# Designing a minibinder for a Photorhabdus spore coat protein U domain

The target is a spore coat protein U domain-containing protein from Photorhabdus.

Target sequence: MKGLRIWLMLPVLLLSGFNASAAYEECSLSDISIKSFKVNVVKYKWGDIDLKGAGTLLNKCNTPVGVQLKLSAYDSAGNAVLVDDFWPASINNIPPGEYDFSILSGTDGNEDMKTFKLIPISVKKWGS

Starting binder: SELRRFLIEMKEKYPEFRDVIELYLRIGDTPEGEEKLDAAFSQRNPELLRAFRRLRRREAARAQ

Computed backbone of the complex, before any changes:
């Protein structure tokens, strides 16, 4: 009875019945993940302190999207001492899949920074 | 304003940002324009991004 497997496709069609043409907002923050990152505190001899690093994110969306990340720095007691945001691909949409990026902070670092957290905070499609 | 004069100068100094800076100067201080300019500088010129953010904060404080 090879016809009995046709019913398995109806639930998939019903799930797809979210009307994909009207649901272009299917890409959300939960579809972006940080696979890895490392941040270093770089102290220059003139006293300035930069945050420099690199990371890899995964775009699980089925469309290219711009991604904004938040970098947080914490002292040895666990207090937040910095919150900074940046766009790892500038005004470019990141294709589905893995994307390697540099971390160049838009704000100064300091010596109290011991640990770091990096999370997605915005997903948007950049226009042409 | 100090921010607008800065951006006019940076438009000439950094040809790679000319078009996005000109767009911002034309459409004015809107949240969308500020976000796009901030994102354009992000990862490409951190010093320019820091200067832009400082001048935005200064103008916001003066408007208070």
């Amino acid at each position: 009875m090879k016809g009995l497997r046709i019913w398995l496709m109806l639930p998939v069609l019903l799930l797809s019945g979210f009307n994909a043409s009207a649901a272009y907002e299917e890409c959300s923050l939960s579809d972006i993940s940080i696979k890895s990152f490392k941040v270093n505190v770089v102290k220059y001899k003139w006293g300035d302190i930069d945050l420099k690093g690199a990371g890899t994110l995964l775009n699980k969306c089925n469309t290219p999207v711009g991604v904004q990340l938040k970098l947080s720095a914490y002292d040895s007691a666990g207090n937040a001492v910095l919150v900074d945001d940046f766009w790892p691909a500038s005004i470019n949409n990141i294709p589905p899949g893995e994307y390697d990026f540099s971390i160049l902070s838009g704000t100064d670092g300091n010596e109290d920074m011991k640990t770091f957290k990096l999370i997605p905070i915005s997903v948007k499609k950049w226009g042409s | 304003s100090e921010l607008r004069r800065f951006l006019i100068e940076m438009k000439e100094k950094y040809p790679e940002f000319r078009d996005v800076i000109e767009l911002y100067l034309r459409i004015g201080d809107t949240p969308e324009g500020e976000e796009k300019l901030d994102a354009a500088f992000s990862q490409r010129n951190p010093e320019l991004l820091r200067a832009f953010r400082r001048l935005r904060r200064r103008e916001a404080a003066r408007a208070q």

Every structure and binding effect described here comes from prediction rather than measurement.

## Helix 4 and the loop before it

Q: If the starting binder acquires R53K, which way does binding move?

A: Far downward, the prediction says. R53, on the binder's helix 4, forms salt bridges with target D84 and D85 and hydrogen bonds to the D85 backbone. Lysine keeps the charge, yet the variant has no reliable placement. Its shorter reach might matter in this setting, but that is a guess.

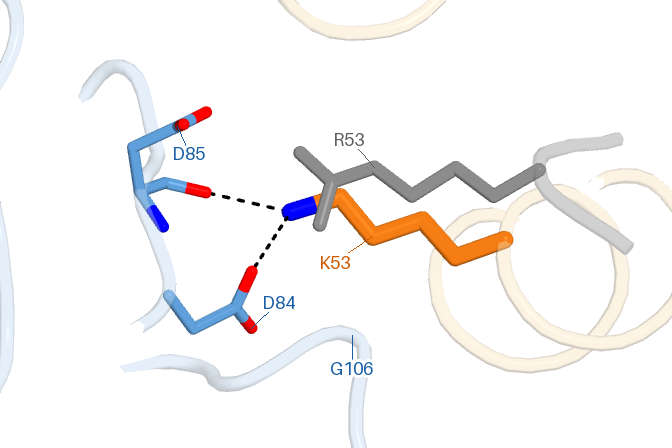
R53K beside target D84, D85 and G106, with the old side chain gray, the new one orange and target residues blue. In every panel, a dashed line is a polar contact in that particular model; some don't hold up in repeat predictions, and the text doesn't count them.

Q: Would ordering R50Y give me a better binder?

A: No, a much worse one is predicted. Binder R50, also on helix 4, pairs with target D50 and D108, hydrogen bonds to the S105 backbone and rests against G106. Tyrosine is neutral and bulky, and the model cannot settle on a complex.

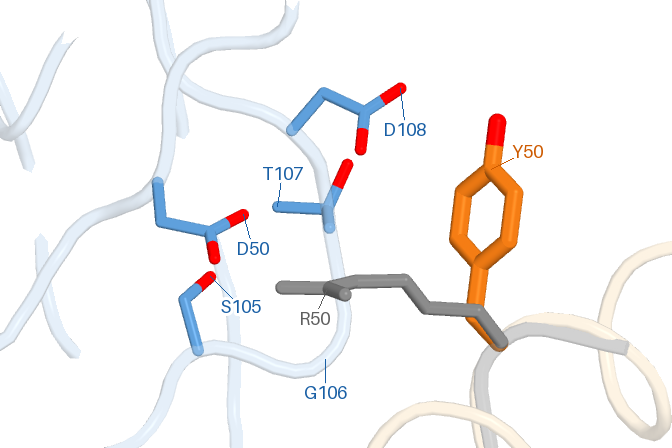
R50Y laid onto the earlier pose, near target D50 and S105 through D108.

Q: Does Q43R leave binding intact?

A: No, computed binding suffers badly. The binder's loop residue Q43 lies against target F86 and P88 and hydrogen bonds to the L104 backbone. A longer, charged arginine may suit this largely nonpolar spot poorly, though no dependable structure emerges to show it.

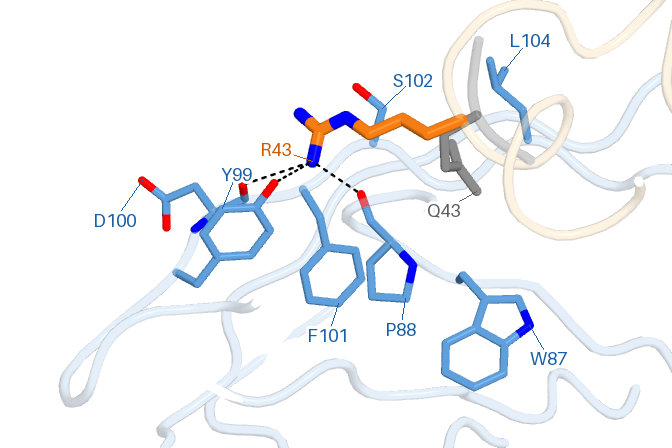
Q43R near target W87, P88, F101, S102 and L104.

Q: I need to at least match the best design so far. Does S42F with P46Y clear that bar?

A: No, it is predicted to fall far short. Binder S42 touches target W87 and hydrogen bonds to its backbone, while P46 on helix 4 meets target L104. Two large rings could crowd these sites, but the binding mode is uncertain and neither can be singled out.

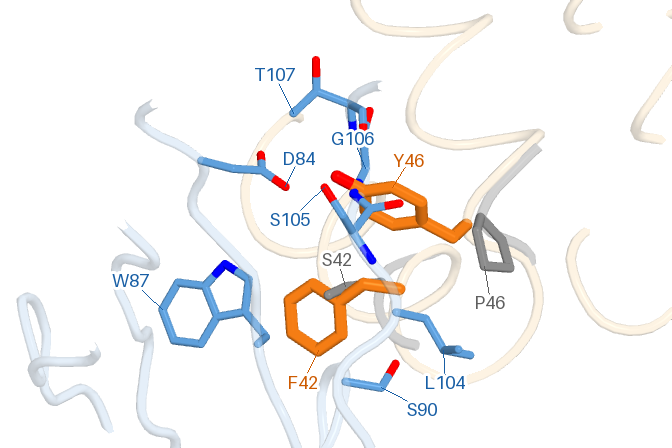
S42F and P46Y laid onto the earlier pose, near target W87, S90 and L104.

Q: Suppose the binder takes on E34L, P46R and L55A. Where does binding go?

A: Sharply down, most likely, with no convincing complex predicted. Of the three original residues, only P46 has a lasting target contact. Arginine there would put a charge beside the target's nonpolar L104, although the other substitutions might disturb the binder's own helices.

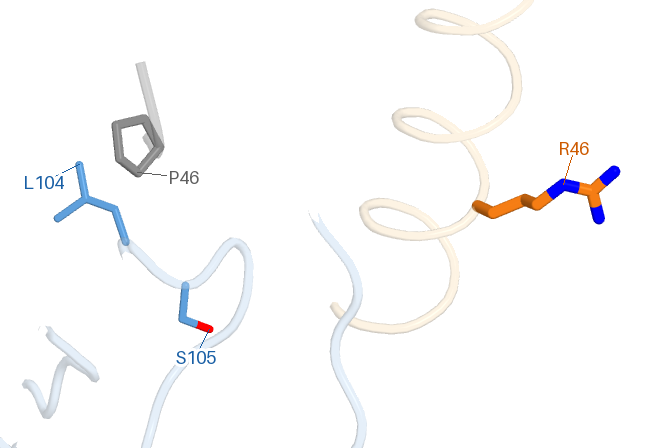
P46R laid onto the earlier pose, beside target L104 and S105.

Q: Is R44H plus R53Y worth ordering as an upgrade?

A: No, expect a far weaker binder, one the model cannot dock with confidence. R44 in the binder's loop leans on target S90, and tyrosine at 53 cannot form salt bridges with target D84 and D85. Either change could contribute.

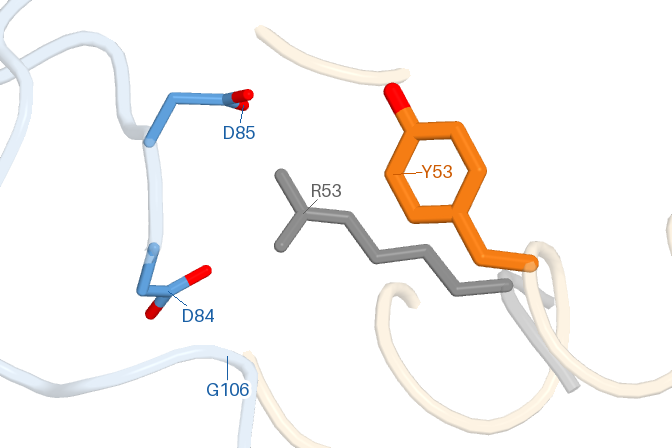
R53Y laid onto the earlier pose, near target D84, D85 and G106.

## From the target's tryptophans to its aspartates

Q: Does binding survive Y24F, K36Y and S42N together?

A: No, it is heavily impaired in the prediction, and the placement becomes unclear. Binder Y24, on helix 2, has no regular target contact, K36 on helix 3 touches target W126, and S42 holds the W87 backbone. Asparagine may not reproduce serine's hydrogen bond, but this design cannot separate the three effects.

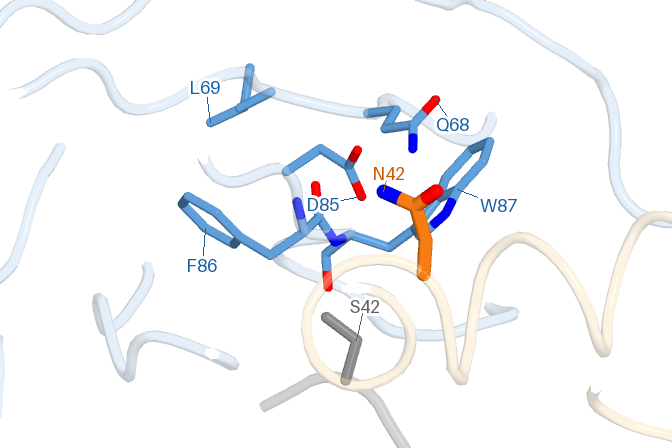
S42N laid onto the earlier pose, near target D85, F86 and W87.

Q: Is R50E at least as good as the best design so far?

A: No, its modelled binding is far below that, with no trustworthy pose. Glutamate puts a negative charge where arginine pairs with target D50 and D108, so repulsion is a plausible cause. The starting binder remains the one to beat.

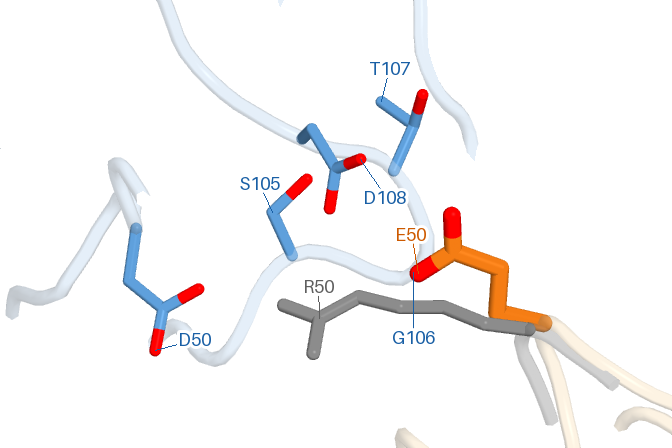
R50E laid onto the earlier pose, near target D50 and S105 through D108.

Q: If the binder gains E35D and K36Y, which direction does binding take?

A: Upward, by prediction, and both substitutions carry forward. Where lysine meets only target W126, Y36 touches both I91 and W126, a nonpolar patch that should suit a ring. The shorter D35 gives up glutamate's contact with target W87 and its salt bridge to K124. Elsewhere, binder A40 reaches I91 and Q43 settles against L104. The extra packing may explain the gain, though neither substitution is tested alone.

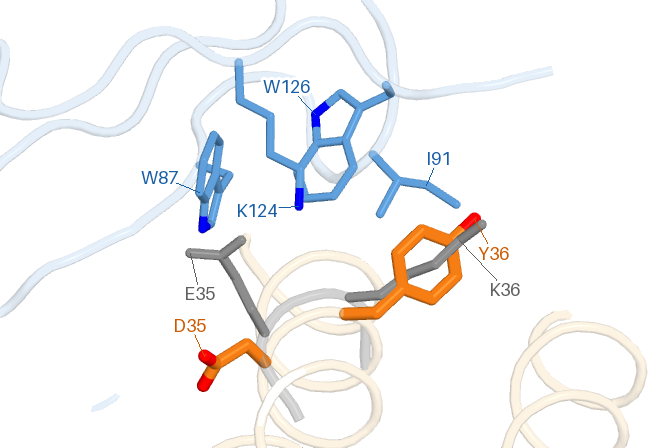
K36Y and E35D with target W87, I91, K124 and W126.

Q: Would adding S42N and R50G buy me a better binder?

A: No, a much poorer one is expected, and its position on the target is unresolved. Asparagine replaces the serine that holds the target's W87 backbone. Glycine removes R50's salt bridges and may also loosen helix 4.

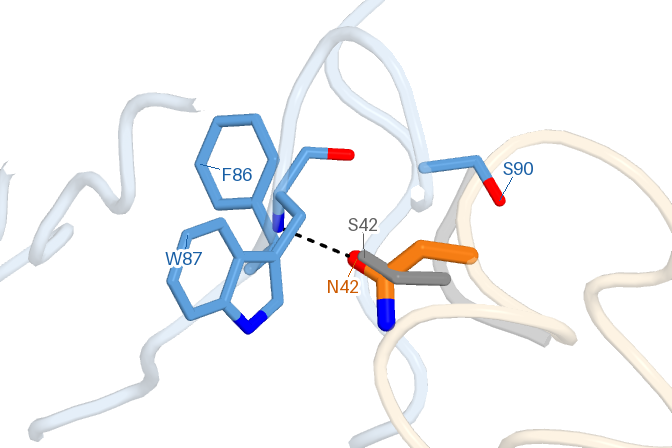
S42N beside target F86, W87 and S90.

Q: Do P46V, R50N and R53K together leave binding intact?

A: Yes, and they improve predicted binding, so all three stay. Binder V46 keeps the contact with target L104, and K53 retains both salt bridges and the backbone hydrogen bond at D84 and D85. N50 loses arginine's contacts and only grazes target D84.

On helix 3, D35 picks up target W87 and K124, and A39 reaches I91. Meanwhile A40 lets go of I91, and Q43 stops leaning on F86 and L104. R53K is very costly alone in the starting binder but acceptable here, so context evidently matters, and R50's salt bridges are dispensable in this combination. No single substitution can claim the gain.

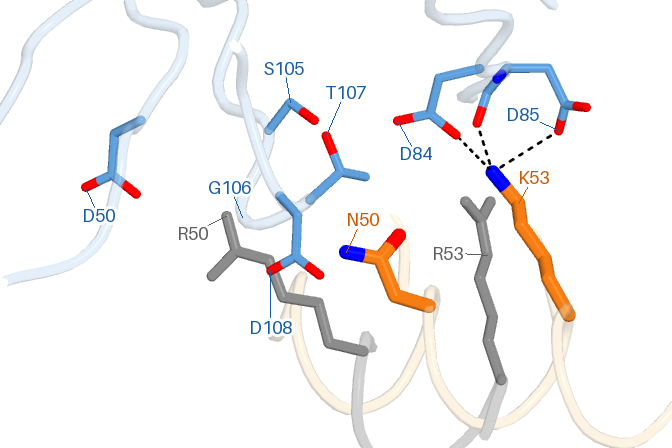
R53K and R50N near target D50, D84, D85 and D108.

## In and around the binder's loop

Q: Does R44H meet the bar set by the best design so far?

A: No, it misses by a wide predicted margin, and the complex becomes uncertain. Binder R44 only brushes target S90 at this stage, so the contacts do not explain such a loss.

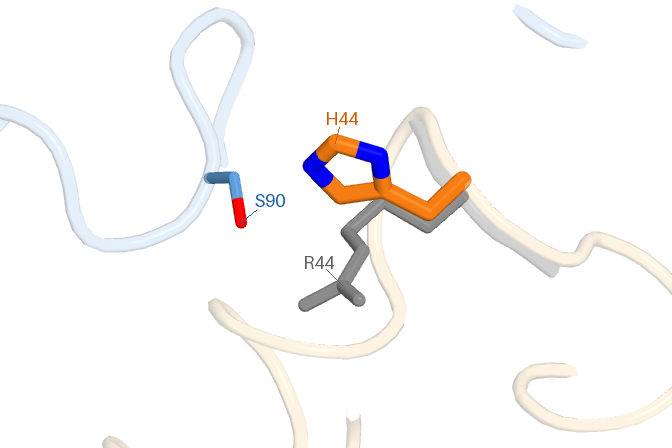
R44H beside target S90.

Q: Imagine adding A39G and S42N. Which way would binding move?

A: Steeply downward, most likely, as the model finds no stable placement. Binder A39 nestles against target W87, I91 and W126, and its backbone hydrogen bonds to S90. Glycine removes its methyl group and may weaken helix 3. S42N again appears in a losing design, but never by itself.

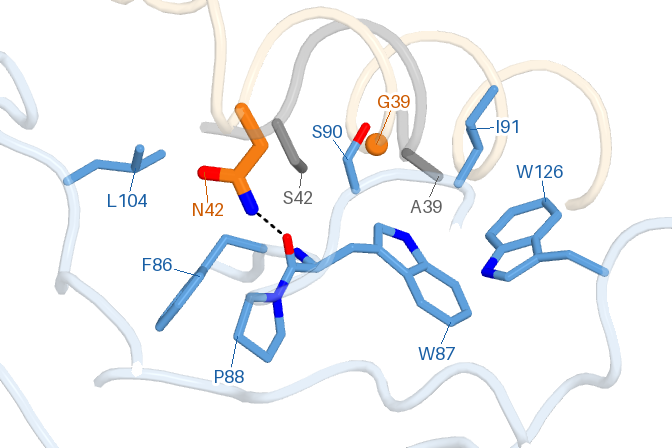
S42N and A39G among target F86, W87, P88, S90, I91 and W126.

Q: Would I get a better binder by ordering F41L?

A: No, the prediction is far worse and gives no credible pose. F41, on the binder's helix 3, makes no persistent target contact. Its ring may support the binder's own fold, but the interface offers no explanation.

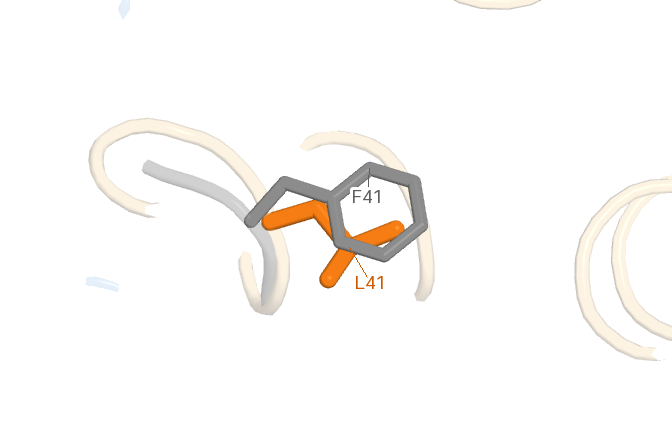
F41L, with no target residue close enough to draw.

Q: Is binding preserved with S42G?

A: No, computed binding drops a long way. Glycine loses serine's contact with target W87 and the hydrogen bond to its backbone, and the binder shifts. Its D35 moves from W87 to W126, A39 leaves I91, and D38 moves away from the like-charged D85. Q43 regains target F86 and a hydrogen bond to the L104 backbone, without rescuing the design. This lone substitution suggests that serine helps anchor the loop.

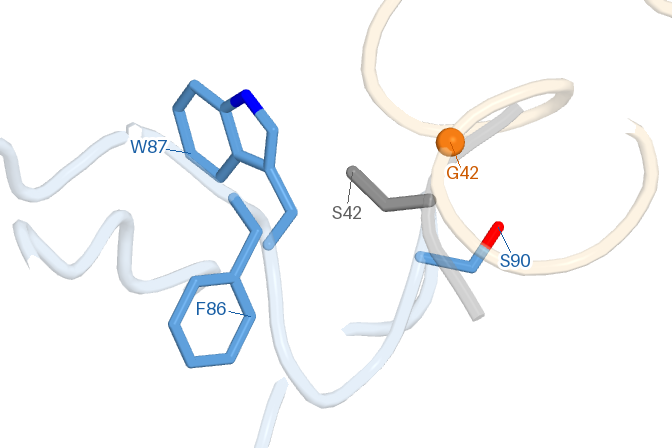
S42G beside target F86, W87 and S90.

## The helices on either side

Q: I want nothing weaker than the best design so far. Does Y36E with K53A qualify?

A: No, it is modelled as much weaker, with no clear way of docking. The binder loses its ring against target I91 and W126 and its positive charge at D84 and D85. Both losses could hurt, in unknown proportions.

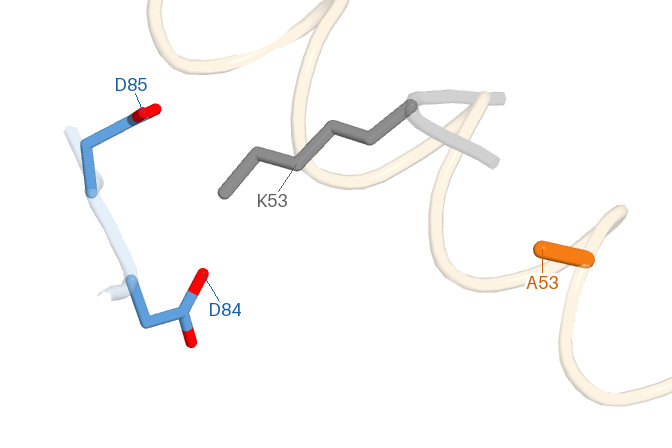
K53A laid onto the earlier pose, beside target D84 and D85.

Q: If the best design so far acquires E34D, where does binding head?

A: Upward, according to the prediction, and the substitution is kept. Neither glutamate nor aspartate at this helix 3 position keeps a contact with the target, so the contacts leave the improvement unexplained.

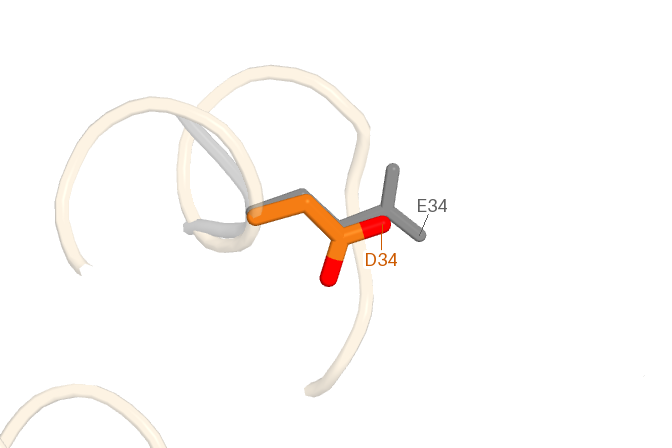
E34D, with no target residue close enough to draw.

## What this target wants

The best design overall carries E34D, E35D, K36Y, P46V, R50N and R53K. It is predicted to bind far better than the starting binder, with a confidently modelled interface.

Final binder: SELRRFLIEMKEKYPEFRDVIELYLRIGDTPEGDDYLDAAFSQRNVELLNAFKRLRRREAARAQ

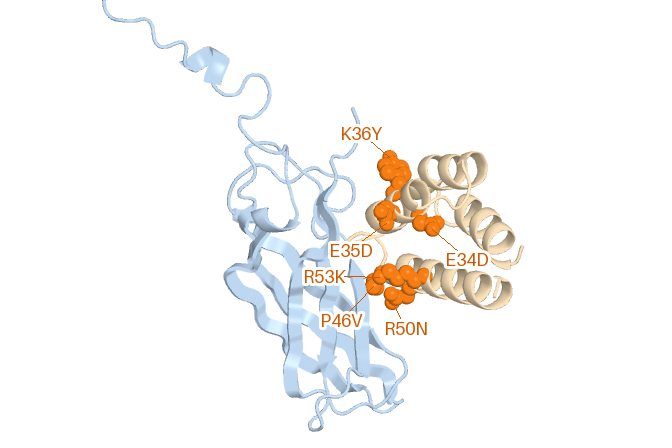
The final complex, with the target pale blue, the binder pale orange and side chains that differ from the start as orange spheres.

On the binder's helix 3, the predictions favor an aromatic Y36 and a small A39 against the target's nonpolar I91 and W126, with A39 also meeting W87. An acidic residue at 35 can pair with target K124. In the loop, they favor S42 holding the target's W87 backbone, and Q43, which ends up against F86 and P88 and hydrogen bonded to the backbones of P88 and S102. On helix 4, they favor a compact nonpolar residue at 46 for target L104 and a positive charge at 53 for D84 and D85.

The predictions argue against glycine at binder position 42, arginine at 43, and tyrosine or glutamate at 50. They also favor keeping F41 and R44 and choosing D34, although these make little or no target contact. Substitutions are best judged in context, since lysine at 53 and the loss of R50 appear in an improved design only together, alongside V46 on the D35 and Y36 background.